# Reshaping a minibinder for a Mesorhizobium BppU domain protein

The target was a BppU N-terminal domain-containing protein from *Mesorhizobium*.

Target sequence: MAVTDFEMYAGDTKIVLVIVRDENNALVDITGWTFRWRLAKNVKSSPLVSKATGSGIQLTDPSNGEFEVTISAADTDGFKGGVYYHEAEGVSFAGSVATVVTGAVTIKPTLIRNA

Starting binder: DVAAIFSTDGGYIALIVLSEDEDEDDDRIRTTVYLFPFEDDDDDDDDVEEAFERAYDFLKKLAA

Structure prediction before any mutation:
Amino acid sequence: MAVTDFEMYAGDTKIVLVIVRDENNALVDITGWTFRWRLAKNVKSSPLVSKATGSGIQLTDPSNGEFEVTISAADTDGFKGGVYYHEAEGVSFAGSVATVVTGAVTIKPTLIRNA
Amino acid sequence: DVAAIFSTDGGYIALIVLSEDEDEDDDRIRTTVYLFPFEDDDDDDDDVEEAFERAYDFLKKLAA
Repeated sequence: MAVTDFEMYAGDTKIVLVIVRDENNALVDITGWTFRWRLAKNVKSSPLVSKATGSGIQLTDPSNGEFEVTISAADTDGFKGGVYYHEAEGVSFAGSVATVVTGAVTIKPTLIRNA
Repeated sequence: DVAAIFSTDGGYIALIVLSEDEDEDDDRIRTTVYLFPFEDDDDDDDDVEEAFERAYDFLKKLAA
């Protein structure tokens, strides 16, 4: 099941901005939470790109539930065109676990490569 | 707008919504996750189902 779907060229920079809210539609203070993000060819495949809090994931406004996943140019440089799968998981300071992002990434190959 | 509800093993039901903001900023994707906690007690097998129902009711109100 895919919700957060997007397209990019291999070698692009892409940012996935995530806002965390609670059941009352209030912003959640995610200070002290940790997140992991991964991109793979299939849901069951080993990840091709992995990000974590402090390494590709930044809590940009944690008191207001905001974090960003940065996909750097080097992360997808040279990837074949096609559909890939991405997901992110958050762990609260109390140890509860939630999927916070899931979707498909359509990667378009670049026609130009450095020699 | 696209929304889906996911059951997790970690004490939350997650409602993930792709932003309805049609940002022309191609280098940024915005999404919102709504977290619906449940108590993972051995005494009550229905806790996760109750959280799922709360998320579903929330989604119906959000879509209205």

All structures and binding effects here were predicted by computer, and none was measured in an experiment.

## The binder's third strand and helix

The first design, Ala3→Phe + Val33→Trp + Arg54→Asn, was a much poorer predicted binder than the start. The binder's third strand ran alongside a target strand, pairing backbone to backbone. Within it, Val33 had rested against target Val20 and Val100. Tryptophan kept the pairing but left Val100 and reached toward target Phe35, Phe67 and Ala88, perhaps too much bulk for the site. On the helix, Asn54 gave up the salt bridge to target Glu23, while Phe3 only grazed the target.

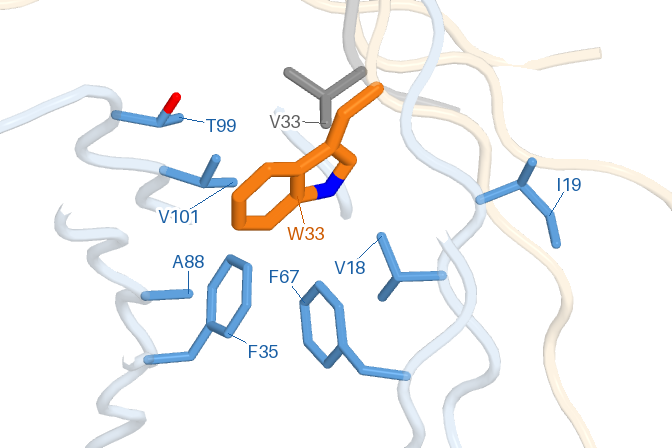
Val33→Trp near target Val18, Phe35, Phe67 and Ala88, with the old side chain gray, the new one orange and target residues blue. These views use one predicted model apiece and draw its polar contacts as dashes; a bond that most other predictions lack is treated as absent in the text.

Val33→Gln + Leu35→Tyr + Phe58→Tyr also sent computed binding sharply down, and no reliable complex emerged. Val33 and Leu35 had shared a greasy patch around target Val20, where polar groups may have been unwelcome. Phe58 had lain on target Glu23 and Asn25.

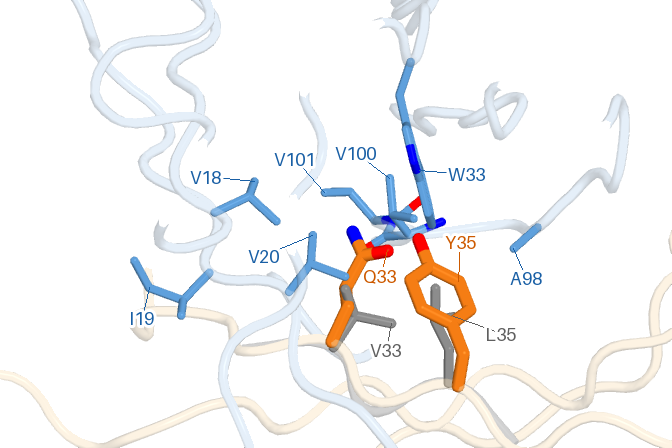
Val33→Gln and Leu35→Tyr, overlaid on the earlier design's pose, near target Val20, Trp33 and Val100.

With Leu18→Phe + Leu35→Met + Phe58→Leu, predicted binding was again greatly reduced. Phe18 still touched target Thr4, but Met35 traded target Trp33 for Val100, and the smaller Leu58 no longer held contact with the target. Keeping these side chains hydrophobic was not enough, which suggested that shape mattered too.

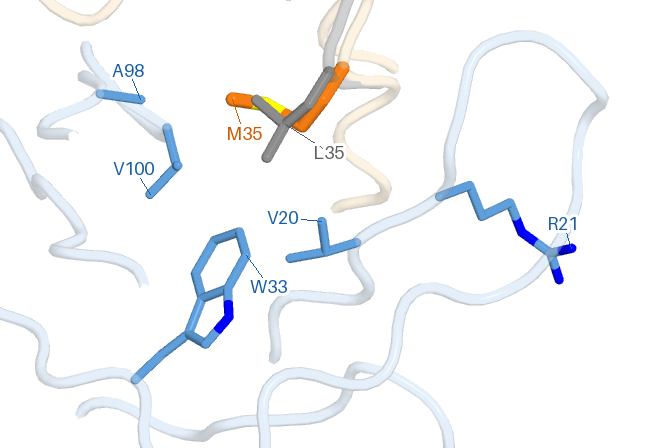
Leu35→Met among target Val20, Trp33 and Val100.

## The first two strands and their loop

Phe6→Tyr + Thr8→Ser left predicted binding essentially unchanged. Tyr6 stayed on target Val3 and Thr102 and formed a hydrogen bond to the backbone of target Met1. Ser8, which has threonine's hydroxyl without its methyl, kept the hydrogen bond to the backbone of target Val97 but lost the packing on Ala98 and Thr99. The starting binder remained the working design.

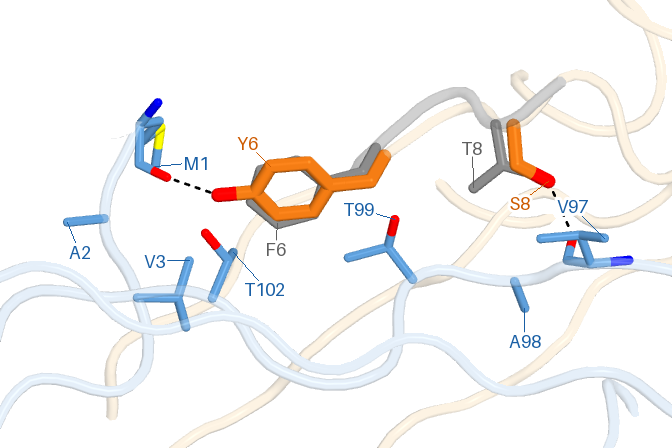
Phe6→Tyr and Thr8→Ser beside target Met1, Val3, Val97 and Thr102.

Val2→Arg + Tyr12→Phe + Asp40→Pro improved predicted binding and became the working design. At position 2, valine's contact with target Val3 gave way to a salt bridge between arginine and target Asp5. Phe12 kept tyrosine's contacts with target Ser96 and Ala98 and added Trp33, plausibly because a ring without a hydroxyl settled more easily against that nonpolar neighbor. Position 40 had no lasting contact before or after. The gain could not be assigned to any one substitution.

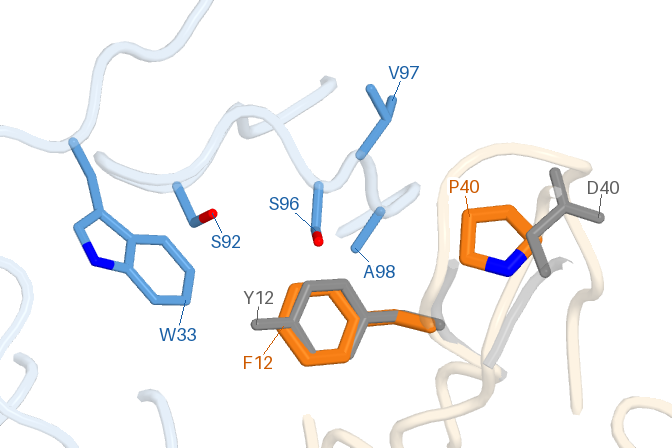
Tyr12→Phe and Asp40→Pro, shown with target Trp33, Ser96 and Ala98.

## The backbone pairing and its neighbors

Gly10→Leu + Tyr34→Glu + Phe58→Gln ranked far below the working design, with no dependable binding pose. Gly10 had made a backbone hydrogen bond with target Val97 from a loop, where glycine can adopt angles that leucine cannot. Tyr34 and Phe58 had laid their rings on the target around Arg21, Glu23 and Asn25. Loop strain or the loss of those flat surfaces could each have contributed.

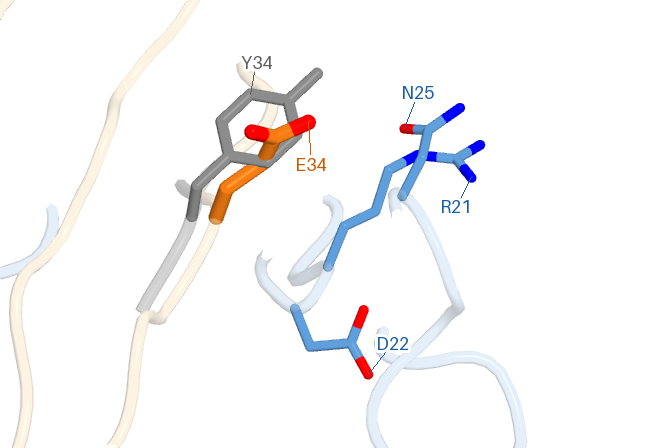
Tyr34→Glu next to target Arg21, Asp22 and Asn25.

Phe12→Asp + Ile29→Trp was predicted to be very harmful, and it too gave no trustworthy complex. Aspartate put a charge where a ring had packed on target Trp33 and Ala98. Ile29, early in the third strand, had fitted against target Phe6 and Lys14 while pairing with the backbone of Ile15 and Leu17, and tryptophan may have been too large there.

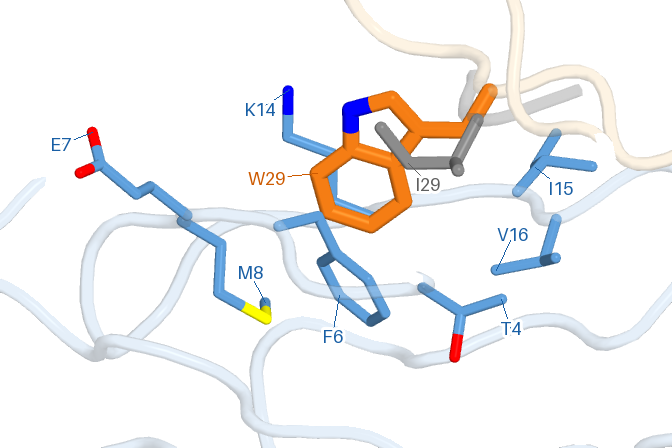
Ile29→Trp near target Phe6, Lys14, Ile15 and Val16.

Computed binding went down with Arg28→Tyr + Ile29→Phe, though less steeply. Tyr28 packed on target Ile15 and Leu17 but, being uncharged, could not replace arginine's salt bridge to target Glu68. Phe29 preserved the backbone pairing while shifting from target Lys14 toward Thr4 and Asp5.

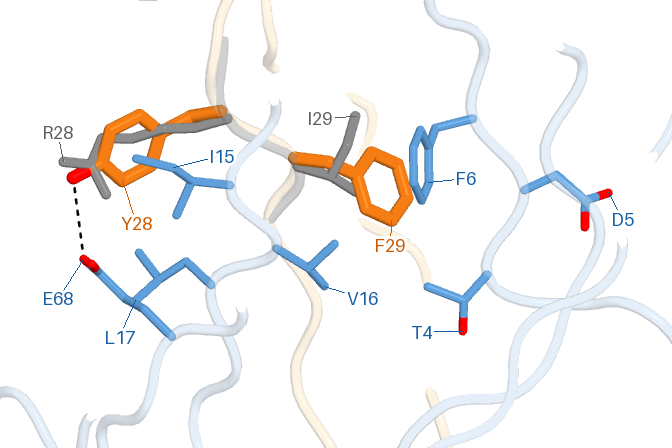
Ile29→Phe and Arg28→Tyr with target Thr4, Phe6, Leu17 and Glu68.

Ile16→Val + Asp27→Gln + Ile29→Tyr made a far poorer predicted binder. From the second strand, Ile16 had spanned target Val3, Thr99, Val100 and Val101, whereas the shorter valine reached only Val3. Gln27 retained the backbone bond to target Ile15, and Tyr29 kept isoleucine's contacts while adding a hydrogen bond to the backbone of target Glu7. The lost packing at position 16 was a likely culprit, although this was another design with a ring at 29 to rank lower.

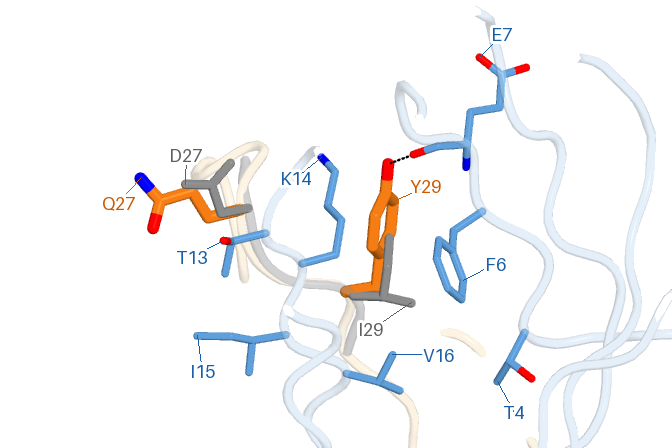
Ile29→Tyr and Asp27→Gln near target Phe6, Glu7, Lys14 and Ile15.

## The surface around target Thr99

Phe6→Ile + Asp44→Asn raised computed binding, and both substitutions joined the working design. Binder Ile6 kept the contacts with target Met1 and Thr102 but exchanged Val3 for Thr99. A compact, branched side chain may have suited that shallow-sided contact with the threonines better than a ring. Asn44, like the aspartate before it, stayed clear of the target, though removing a charge from a very acidic loop could have helped indirectly.

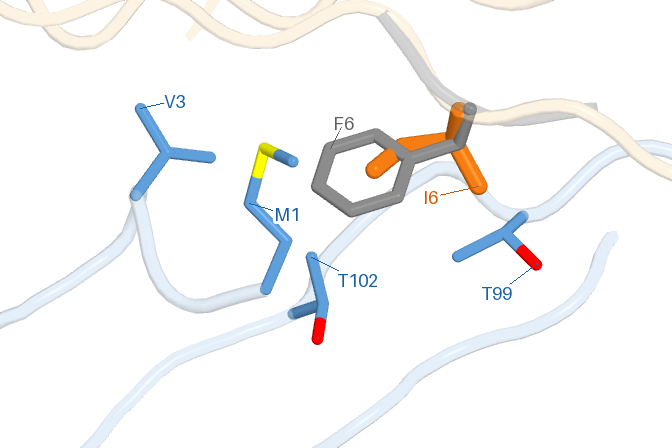
Phe6→Ile among target Met1, Val3, Thr99 and Thr102.

Predicted binding fell heavily with Ile16→Asp + Thr31→Leu + Thr32→Tyr. Asp16 found a hydrogen bond to the backbone of target Thr102 but lost all of isoleucine's packing. As with valine, the result suggested that this position needed enough nonpolar bulk to cover the patch. Leu31 moved from target Val18 to Thr4 and Val101, and Tyr32 from target Arg21 to Ile19.

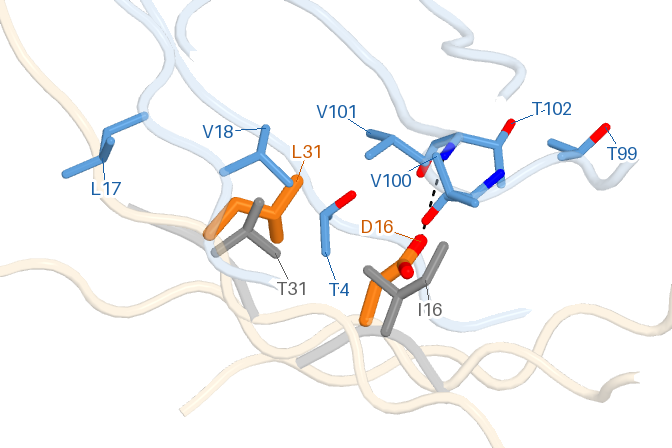
Thr31→Leu and Ile16→Asp near target Thr4, Val18, Val101 and Thr102.

Phe12→Met + Ala14→Leu + Arg30→Gln ranked lower. Phe12 had covered target Trp33 and the stretch from Ser96 to Ala98, but the flexible methionine settled on none of them, and nearby Gly10 lost its backbone bond to target Val97. Leu14 merely brushed the target, while Gln30 kept target Leu17 and added Ile19. The ring at 12 thus appeared to help anchor this edge of the interface.

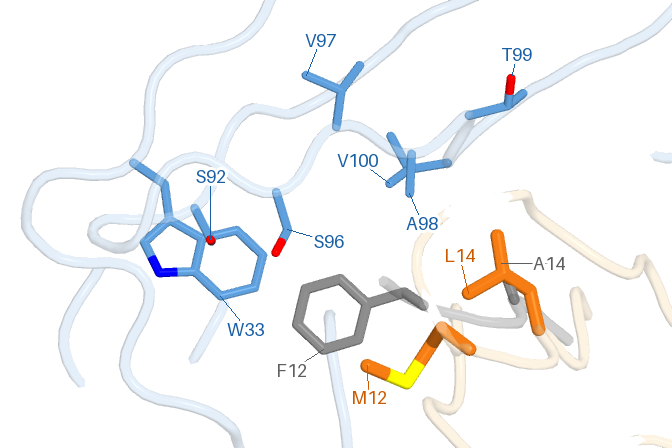
Phe12→Met and Ala14→Leu with target Trp33, Ser96, Ala98 and Thr99.

## The periphery and the third strand

Ile13→Val + Phe38→Tyr + Ala64→Gln was predicted to be helpful and was adopted as the working design. None of these positions, in the second strand, a loop and the binder's tail, held a contact with the target before or after. The contacts therefore did not explain the gain.

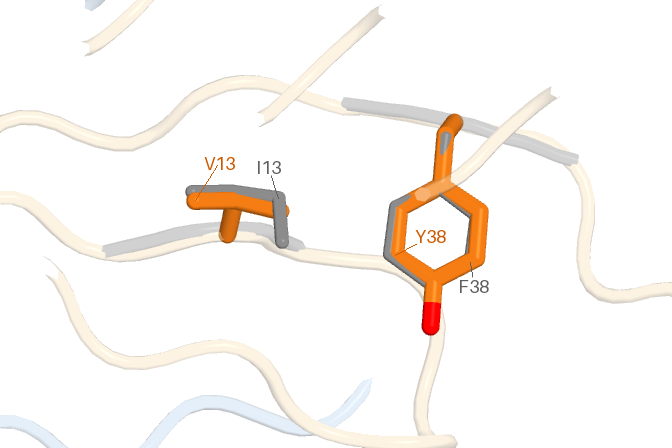
Ile13→Val and Phe38→Tyr, with no target residue near enough to draw.

Arg28→Val + Ile29→Pro + Thr31→Val reduced predicted binding. Val28 lost both the salt bridge to target Glu68 and the packing on Leu17. Proline has no backbone NH to donate, and Pro29 lost the pairing with target Ile15, as did binder Asp27. Val31 kept threonine's contacts and added target Thr4, so the damage probably lay at the start of the strand.

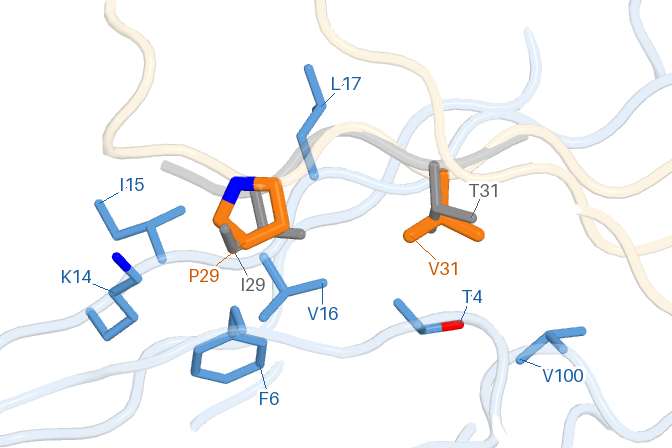
Ile29→Pro and Thr31→Val beside target Thr4, Phe6, Ile15 and Leu17.

Thr8→Ser + Phe52→Leu + Ala63→Leu was predicted to be harmless, but brought no clear gain and was not kept. Serine again preserved the hydrogen bond to target Val97, suggesting that the hydroxyl was what counted at position 8. Helix positions 52 and 63 remained out of steady contact with the target.

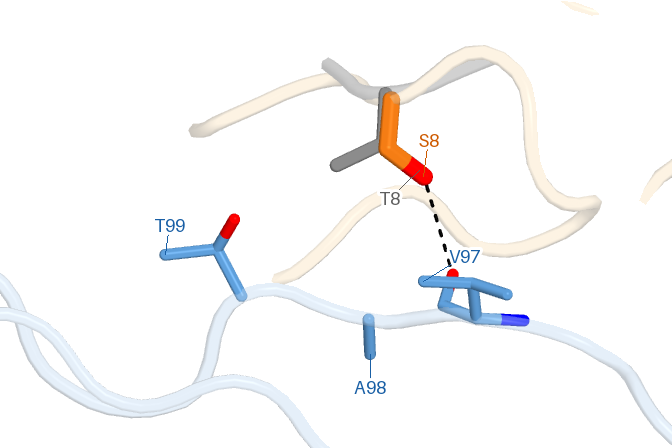
Thr8→Ser beside target Val97, Ala98 and Thr99.

Asp26→Gln + Arg28→Phe + Val33→Ile was a poorer predicted binder. Gln26 kept its backbone hydrogen bond to target Lys14, but Phe28 forfeited target Glu68 and Leu17. Ile33, only a carbon larger than valine, shifted from target Val20 to Val18. Every replacement of Arg28 had broken the salt bridge and ranked lower, although none was tested alone.

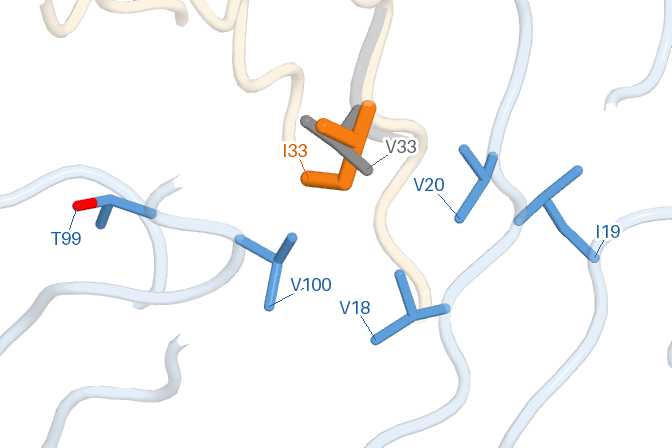
Val33→Ile among target Val18, Val20 and Val100.

## What this target wants

The best design combined Val2→Arg + Phe6→Ile + Tyr12→Phe + Ile13→Val + Phe38→Tyr + Asp40→Pro + Asp44→Asn + Ala64→Gln. Its predicted binding was far better than that of the start, and its interface was modelled with confidence.

Final binder: DRAAIISTDGGFVALIVLSEDEDEDDDRIRTTVYLFPYEPDDDNDDDVEEAFERAYDFLKKLAQ

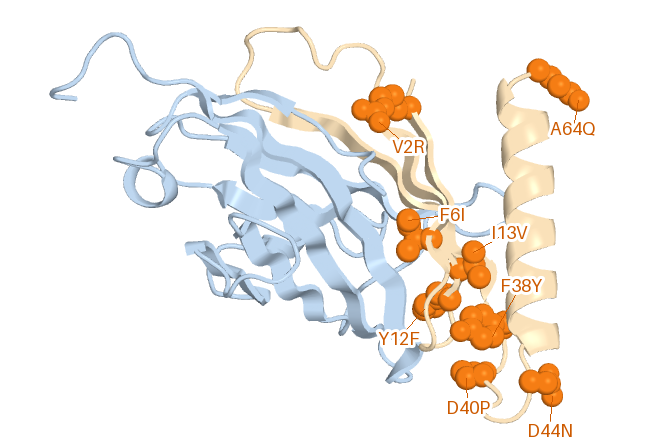
The final complex, with the target pale blue, the binder pale orange and side chains that differ from the start as orange spheres.

The predictions favored a binder that extended the target's sheet, with binder residues 27 to 35 pairing along the backbone from target Ile15 to Glu23. Along that strand they preferred modest aliphatic side chains: Ile29 against target Phe6, Val33 against target Val20 and Val100, and Leu35 against target Val20 and Trp33.

On the neighboring strands, they favored Ile6 and Ile16 on the surface from target Thr99 to Thr102, and an aromatic ring at 12, with phenylalanine reaching target Trp33. In the loop, Gly10 and either threonine or serine at 8 secured the backbone of target Val97. Around the rim, binder Arg2, Arg28 and Arg54 met target Asp5, Glu68 and Glu23 respectively, while binder Tyr34 and Phe58 covered target Arg21 and Asn25.

Because substitutions came in groups, these preferences were inferences. The predictions argued against rings or proline at binder position 29, larger or polar residues at 33, shortening or charging 16, removing the rings at 12 or 58, and giving up the salt bridges to the target's glutamates.